Interviewer: The target is metallo-beta-lactamase domain-containing protein 1: MAEVKVLIEGVHEEKGNKKLKASSTITLIKSDKNIIVDTGSFSDGQKIIDALAKDYLKPEDIDIVVLTHLHIDHTRNTNIFSNAVLYVKHSNSGAKWNISDTTVEAAEFDNLQIAKDVKTILTPGHFPFHISVVVNTQKGVVVIAGDAISKKDALGNIPRFQWNNEEYLRSQKKILDIADYIIPGHGKMFKVEK

The starting antibody Fv is: VH: QVQLVQSGAEVKKPGASVKVSCKASGYTSTSIADHWVRQAPGQGLEWMGEILGDGGKTNYNEKFKSRVTMTRDTSTSTVYMELSSLRSEDTAVYYCARYDYNDYSELWGQGTTVTVSS VL: DIQMTQSPSSLSASVGDRVTITCRASQGIYGFLAWYQQKPGKAPKLLIYSASNLQTGVPSRFSGSGSGTDFTFTISSLQPEDIATYYCQQSLKPPYTFGQGTKLEIK

Co-folded model of the target and the binder:
């Protein structure tokens, strides 16, 4: 069974004076591979390194980086994972990027197994090319939702700025159907009430 | 401007089938869901099922699943609900409703009265 | 199936009164709830989606709140044209069930 750990809890907060603090939740998955899901905002690089060190890992020990989508606050520290393959859907086709040499090949992320007990699913709506990560753990199924579910209070509610409201709500229902726990795009893991 | 216009009232005997049409005029969006809801005399609303987008996937209320069929003819902008093996308790007003995900609008047809009597 | 229970089943109020209708789901539905108005002989009309979002063209005296299992629909100042039956509907899981309705009358 895979293990899942929130390394850095994301934020999305008004800071007054028309400022917004935004950074994604950053999640480590351990299975037959070490996987990072989302890489946070500009200033999170050292925080990621320090958090990994508590698990006796360096950025070079990460095999796969998954980006849920391409908003800036989810993507800014991808390059520190020099030995990883980046999994991202940036068009109708997905891509796997070798970070060290910037080579790329096409990939399809609809129910793609990426490691033991770990797969990707398509969760469009917030962003047209959005994916989530499904992890089978001893405690149940954990879904790393990205901004398909930005926080617990977003379930069943539509913020002003979604790419497609229908797909947004359908993606939330898809995640709720399978998850025992959700790691939101900007917050703590929470349990799905059944 | 945009309207859902349903077919006229029907009187049927038990065991027959009824097919109600719902035509969308002045509408061209494909990001839609069409629902069917019925209301027996003096009763509340009962969701029967839906037919989604241009792919035509259906989800039926299990209560009707063995007897209901929903289809869409995109060339005429018409959706259909067929209910077979009619019983007296199927006497109701049948509504179609269209939800447009692009602008969160929802339109309802005028309703079609179906009376099932021996 | 998720059962939706409305309270009260009917009420009478005066023009200008604040009116509150509640809806309880038999299990958690997060914010997947809508409120409808139905006038006699007419099709239902969507007023509120996603528990609290006011549909375009609906007067601001209408509002909704709640999450999980307990939801509230409010008319801040009742108007004569608000005579209708009101329904909640959950949209989390098929069948997308309605509440039994609340008939609202003016004294």
């Amino acid at each position: 069974m895979a293990e899942v750990k929130v390394l850095i809890e994301g934020v999305h907060e008004e800071k007054g004076n028309k400022k917004l603090k935004a950074s994604s939740t950053i999640t480590l998955i351990k299975s037959d591979k070490n996987i990072i899901v989302d890489t946070g905002s500009f200033s999170d690089g050292q925080k990621i390194i320090d958090a990994l060190a508590k698990d006796y890992l360096k950025p070079e020990d990460i095999d796969i980086v998954v980006l849920t989508h391409l908003h800036i606050d989810h993507t800014r520290n991808t390059n520190i994972f020099s030995n990883a393959v980046l999994y991202v859907k940036h068009s109708n086709s997905g891509a796997k990027w070798n970070i060290s040499d910037t080579t790329v090949e096409a990939a399809e992320f609809d129910n793609l197994q990426i490691a033991k007990d770990v797969k990707t699913i398509l969760t469009p709506g917030h962003f047209p090319f959005h994916i989530s990560v499904v992890v089978n753990t001893q405690k149940g199924v954990v879904v790393i939702a990205g901004d398909a579910i930005s926080k617990k209070d977003a379930l069943g509610n539509i913020p002003r700025f979604q790419w497609n409201n229908e797909e947004y709500l359908r993606s939330q229902k898809k995640i709720l159907d399978i998850a025992d726990y959700i790691i939101p795009g900007h917050g703590k893991m929470f349990k799905v009430e059944k | 401007q945009v309207q859902l216009v349903q077919s006229g009232a029907e009187v049927k005997k038990p065991g027959a089938s009824v097919k109600v049409s719902c035509k969308a005029s002045g509408y061209t969006s494909t990001s839609i869901a069409d629902h069917w809801v019925r209301q027996a005399p003096g009763q509340g609303l009962e969701w029967m099922g839906e037919i989604l987008g241009d792919g035509g996937k259906t989800n039926y209320n299990e209560k009707f699943k063995s007897r209901v069929t929903m289809t869409r003819d995109t060339s005429t902008s018409t959706v259909y609900m067929e209910l077979s093996s009619l019983r007296s308790e199927d006497t109701a007003v049948y509504y179609c409703a269209r939800y447009d995900y692009n602008d969160y609008s929802e339109l309802w047809g005028q309703g079609t009265t179906v009376t099932v009597s021996s | 199936d998720i059962q939706m229970t409305q309270s009260p089943s009917s009420l009478s109020a005066s023009v200008g009164d604040r009116v509150t209708i509640t809806c309880r789901a038999s299990q958690g539905i997060y914010g997947f709830l809508a409120w409808y108005q139905q006038k006699p002989g007419k099709a239902p009309k969507l007023l509120i989606y996603s528990a609290s979002n006011l549909q375009t063209g609906v007067p601001s005296r209408f509002s909704g709140s709640g999450s999980g299992t307990d939801f509230t629909f409010t008319i801040s100042s009742l108007q004569p044209e608000d005579i209708a039956t009101y329904y909640c509907q959950q949209s989390l899981k098929p069948p997308y069930t309605f509440g039994q309705g609340t008939k609202l009358e003016i004294k």

Designer: All structures and outcomes here are model predictions, and experiments might show something different.

Interviewer: With each chain numbered sequentially, the first trial is heavy p.Tyr104Gln, in CDR-H3. What happens?

Designer: The starting design has no reliable pose, so the tyrosine's contacts are unknown. Predicted affinity is far higher with glutamine, and this becomes the reference, the design that new mutations build on and are compared with. Heavy Gln104 rests against target Ile158, where a slimmer, flexible side chain may fit better than a ring.

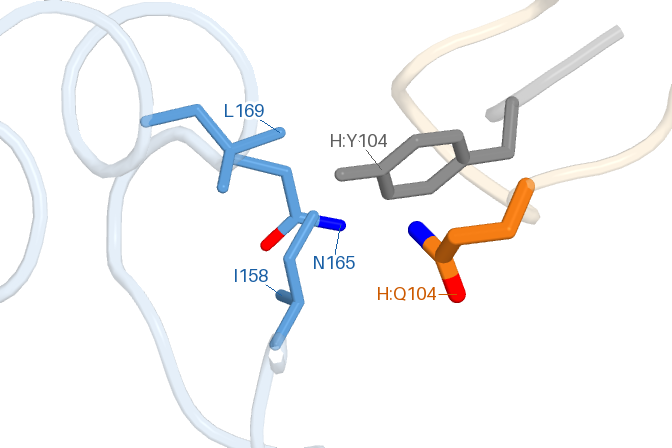
Heavy p.Tyr104Gln, old side chain gray and new orange, with target Ile158, Asn165 and Leu169 in blue. In every panel, a dashed line is a polar contact in that particular model; a bond that most other predictions lack is treated as absent in the text.

Interviewer: What about heavy p.Ser31Arg in CDR-H1 with light p.Gly28Ser in CDR-L1?

Designer: Heavy Ser31 hydrogen-bonds to target Glu166, and light Gly28 grazes target Glu193. The pair is predicted to be harmful. The light contact persists and arginine forms a salt bridge with target Glu167, but the pose shifts, separating CDR-H3 from target Ile158, Asn165 and Leu169. Those losses may outweigh the gain, though neither mutation is isolated.

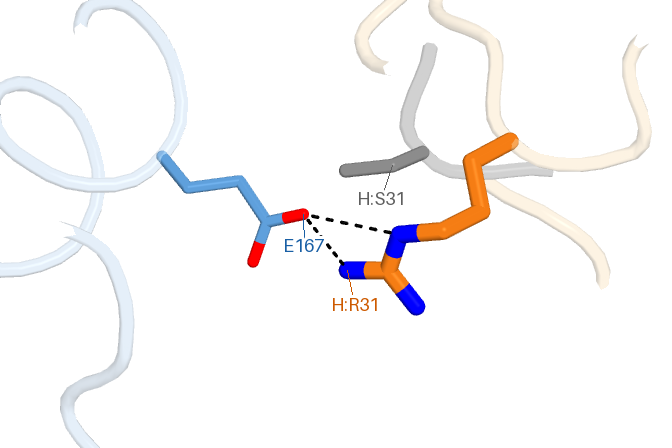
Heavy p.Ser31Arg with target Glu167.

Interviewer: And heavy p.Ser31Leu alone, replacing that same partner of target Glu166?

Designer: Predicted affinity is far lower, and no dependable pose emerges. Leucine's side chain cannot hydrogen-bond, which probably matters beside a carboxylate.

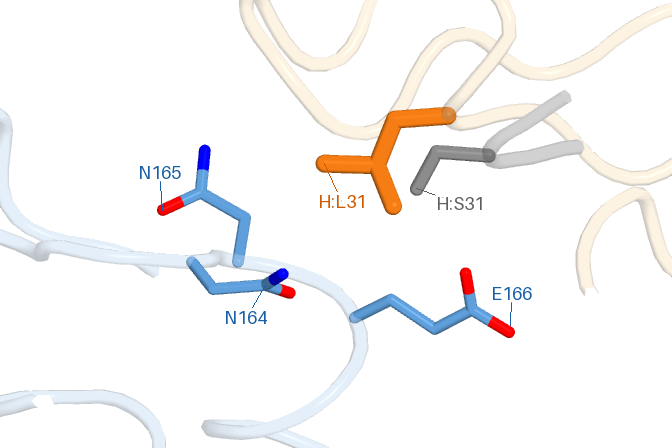
Heavy p.Ser31Leu with target Asn164, Asn165 and Glu166.

Interviewer: How does light p.Tyr30Val fare in CDR-L1?

Designer: The tyrosine lies against target Leu155 and Leu176 and hydrogen-bonds to the backbone of target Glu193. Valine is predicted to be very harmful, leaving the pose uncertain. It is hydrophobic, but lacks the hydroxyl and probably the reach.

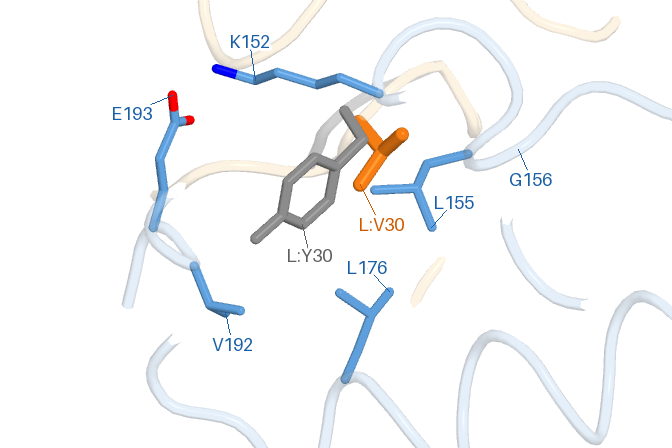
Light p.Tyr30Val with target Leu155, Leu176 and Glu193.

Interviewer: Next door, what does light p.Gly31Met do?

Designer: Glycine shares a backbone-to-backbone hydrogen bond with target Leu155. With methionine, predicted affinity is much lower. The antibody sits differently, with methionine against target Ile158, perhaps because a long nonpolar side chain suits the original site poorly.

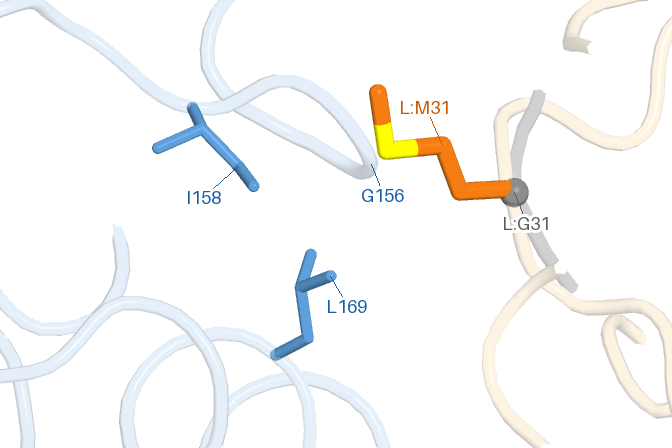
Light p.Gly31Met with target Gly156, Ile158 and Leu169.

Interviewer: And light p.Phe32Ile, in the same loop?

Designer: The ring contacts target Leu155, Gly156 and Lys173. Replacing it is predicted to be very harmful, and the antibody finds no convincing placement. Branched isoleucine probably cannot cover the surface that a flat ring does.

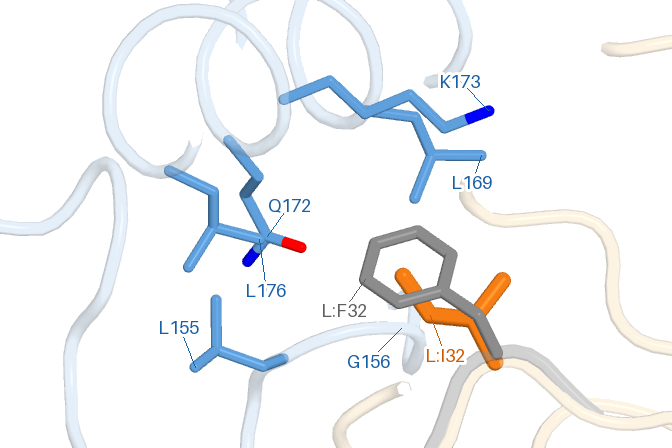
Light p.Phe32Ile with target Leu155, Gly156 and Lys173.

Interviewer: What comes of light p.Ser50Arg in CDR-L2?

Designer: Serine hydrogen-bonds to the backbone of target Gly156 and touches target Asn157. Predicted affinity falls sharply, with no trustworthy pose. Arginine may be too large so close to the target's loop.

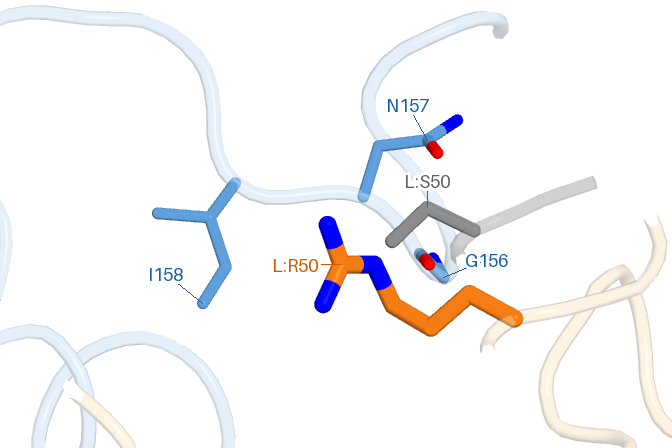
Light p.Ser50Arg with target Gly156, Asn157 and Ile158.

Interviewer: Back at the serine that bonds to target Glu166, what about heavy p.Ser31Gln?

Designer: It is predicted to be very harmful. Glutamine instead reaches target Asn164 and the Asn165 backbone. The light chain gains some contacts but loses backbone hydrogen bonds to target Leu155 and Lys173. All three replacements are larger than serine, suggesting that this position needs a small polar residue.

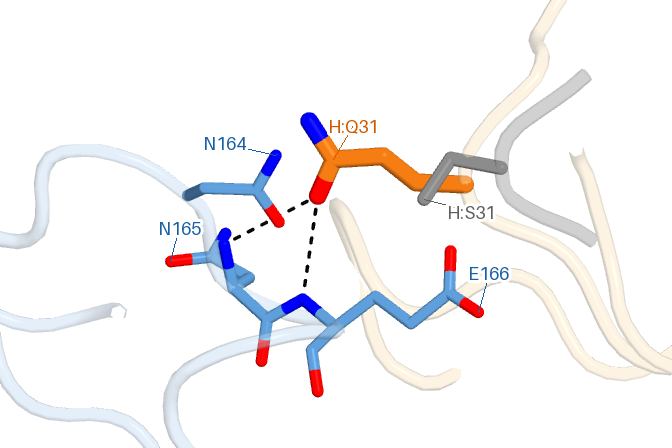
Heavy p.Ser31Gln with target Asn164, Asn165 and Glu166.

Interviewer: What does heavy p.Asn102Ala do in CDR-H3?

Designer: The asparagine's backbone hydrogen-bonds to target Asn165. Predicted affinity is essentially unchanged, so the reference stays. Alanine makes the same bond, which suggests the asparagine side chain contributes little.

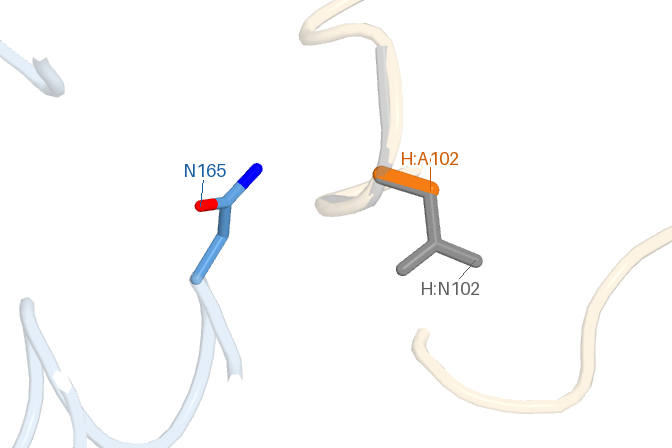
Heavy p.Asn102Ala with target Asn165.

Interviewer: And light p.Gly31Asn, at the glycine whose backbone pairs with target Leu155?

Designer: This mutation is predicted to be helpful and joins the reference. Asparagine keeps that bond, adds hydrogen bonds to the backbone of target Asp153 and Leu155, and leans on target Gly156. Unlike methionine, its short amide can satisfy exposed backbone groups, which likely explains the difference.

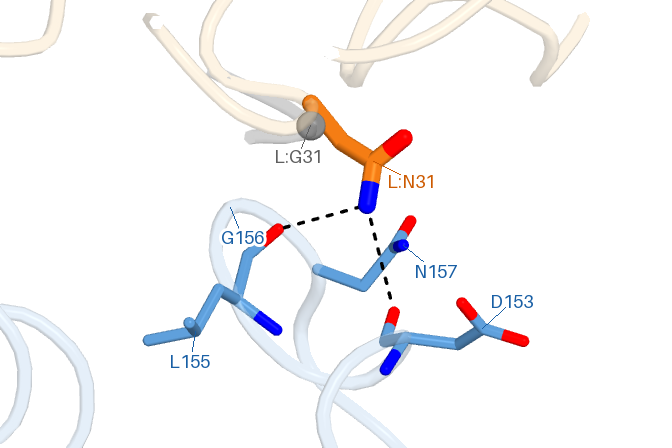
Light p.Gly31Asn with target Asp153, Leu155, Gly156 and Asn157.

Interviewer: How about heavy p.Asn102Arg together with light p.Leu33Phe?

Designer: Heavy Asn102 has its backbone bond to target Asn165, while light Leu33, in CDR-L1, has no consistent target contact. Predicted affinity is higher, and both enter the reference. Arginine keeps the bond, light Phe33 makes no lasting contact either, and neighbouring light Phe32 now reaches target Leu176. The loop may settle differently, but the contacts don't reveal which mutation helps.

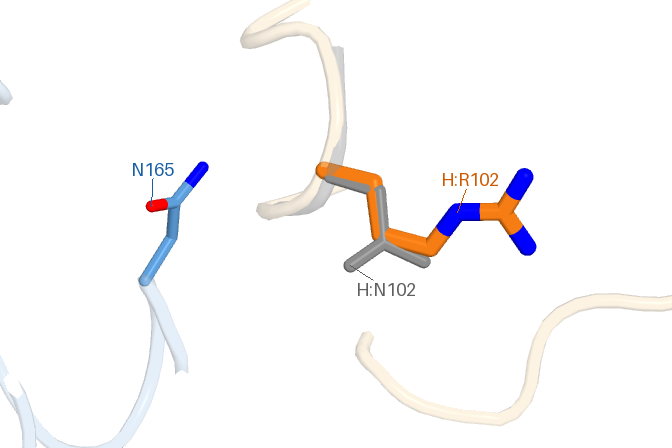
Heavy p.Asn102Arg with target Asn165.

Interviewer: What follows from heavy p.Tyr101His in CDR-H3?

Designer: Tyrosine lies against target Glu166 and Leu169, and its backbone bonds to target Asn165. Histidine gives lower predicted affinity. It touches target Asn164 in a shifted pose, where CDR-H1 trades contacts and CDR-H3 loses its links to target Asn165 and Ile158. The larger ring probably helps seat the loop against the target's helix.

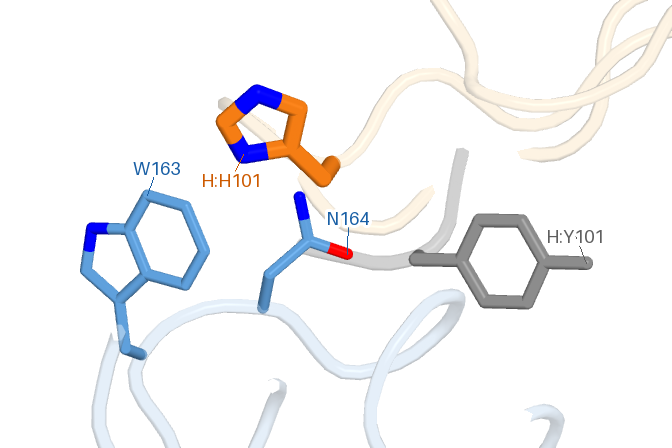
Heavy p.Tyr101His with target Trp163 and Asn164.

Interviewer: And heavy p.Gln104Glu combined with light p.Ser50Asp?

Designer: The glutamine contacts target Ile158, and the serine target Gly156 and Asn157. Together the mutations are predicted to be very harmful, and the pose becomes unreliable. Negative charge may be costly beside a hydrophobic side chain or backbone carbonyls, but either mutation could be responsible.

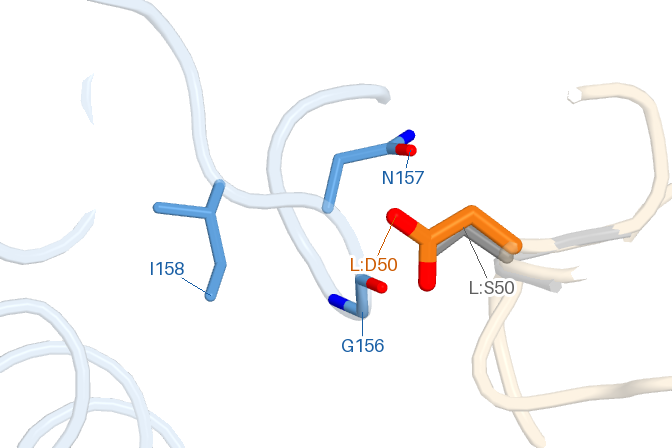
Light p.Ser50Asp with target Gly156, Asn157 and Ile158.

Interviewer: What happens with light p.Tyr30Arg?

Designer: In the reference, tyrosine touches target Lys152, Leu155 and Leu176 and bonds to the target's Glu193 backbone. Predicted affinity is far lower, with no well-defined pose. Taken with valine, this suggests that neither length nor hydrophobicity alone replaces the hydroxyl-bearing ring.

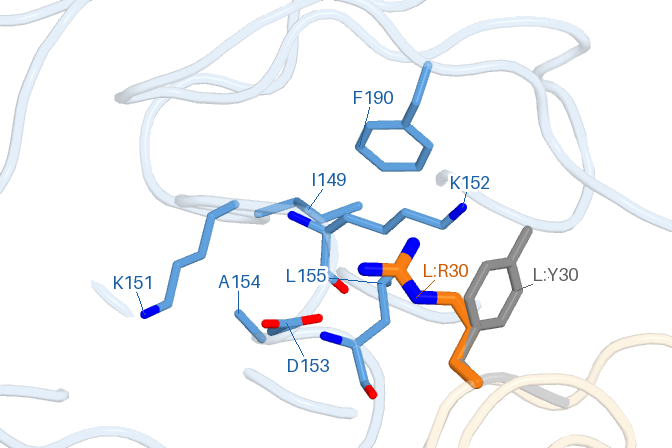
Light p.Tyr30Arg with target Lys152, Asp153 and Leu155.

Interviewer: And light p.Leu92Trp in CDR-L3?

Designer: Leucine only brushes target Lys173 and Leu176. Tryptophan is predicted to be very harmful. It presses against both, and its backbone bonds to that lysine. However, the heavy chain's contacts rearrange, losing hydrogen bonds from heavy Ser31 to target Glu166 and from CDR-H3 to target Asn165. Extra bulk may improve local packing at the heavy chain's expense.

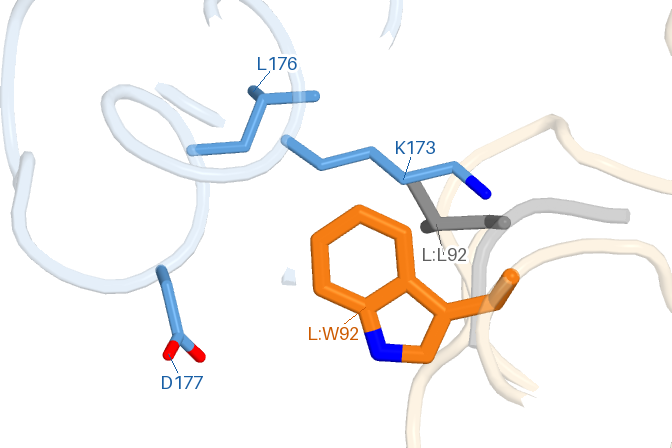
Light p.Leu92Trp with target Lys173, Leu176 and Asp177.

Interviewer: Which design comes out best overall?

Designer: The one carrying heavy p.Tyr104Gln and p.Asn102Arg with light p.Gly31Asn and p.Leu33Phe. It has a confidently modelled interface and far higher predicted affinity than the start: VH: QVQLVQSGAEVKKPGASVKVSCKASGYTSTSIADHWVRQAPGQGLEWMGEILGDGGKTNYNEKFKSRVTMTRDTSTSTVYMELSSLRSEDTAVYYCARYDYRDQSELWGQGTTVTVSS VL: DIQMTQSPSSLSASVGDRVTITCRASQGIYNFFAWYQQKPGKAPKLLIYSASNLQTGVPSRFSGSGSGTDFTFTISSLQPEDIATYYCQQSLKPPYTFGQGTKLEIK

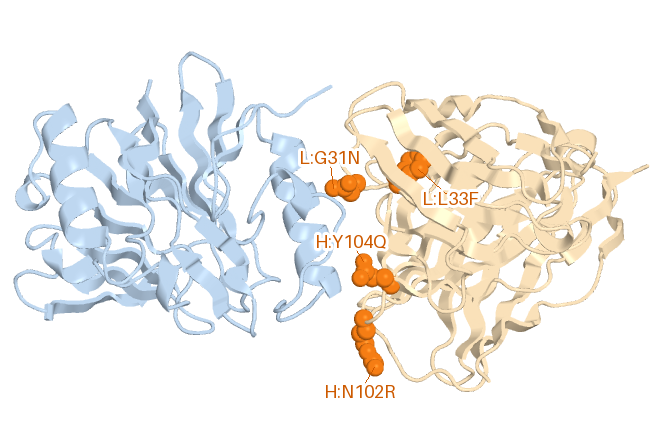
The final complex, target pale blue and antibody pale orange, with mutated side chains as orange spheres.

Interviewer: So what does this target want from a binder?

Designer: The predictions favor aromatic light Tyr30 and Phe32 against target Leu155 and Leu176, and compact, polar light Asn31 and Ser50 bonding to the target backbone between Asp153 and Gly156. Light Tyr96 and the light Ser91 backbone hold target Lys173, though neither is varied.

In the heavy chain they favor small, polar Ser31 at target Glu166, the Tyr101 ring on target Leu169, and neutral Gln104 against target Ile158. Heavy position 102 bonds through its backbone and tolerates different side chains.

They disfavor replacing those rings, enlarging heavy Ser31, light Ser50 or light Leu92, putting a long nonpolar residue at light 31, and making heavy 104 and light 50 both acidic. New contacts appear to be a poor trade when they displace the existing hydrogen bonds.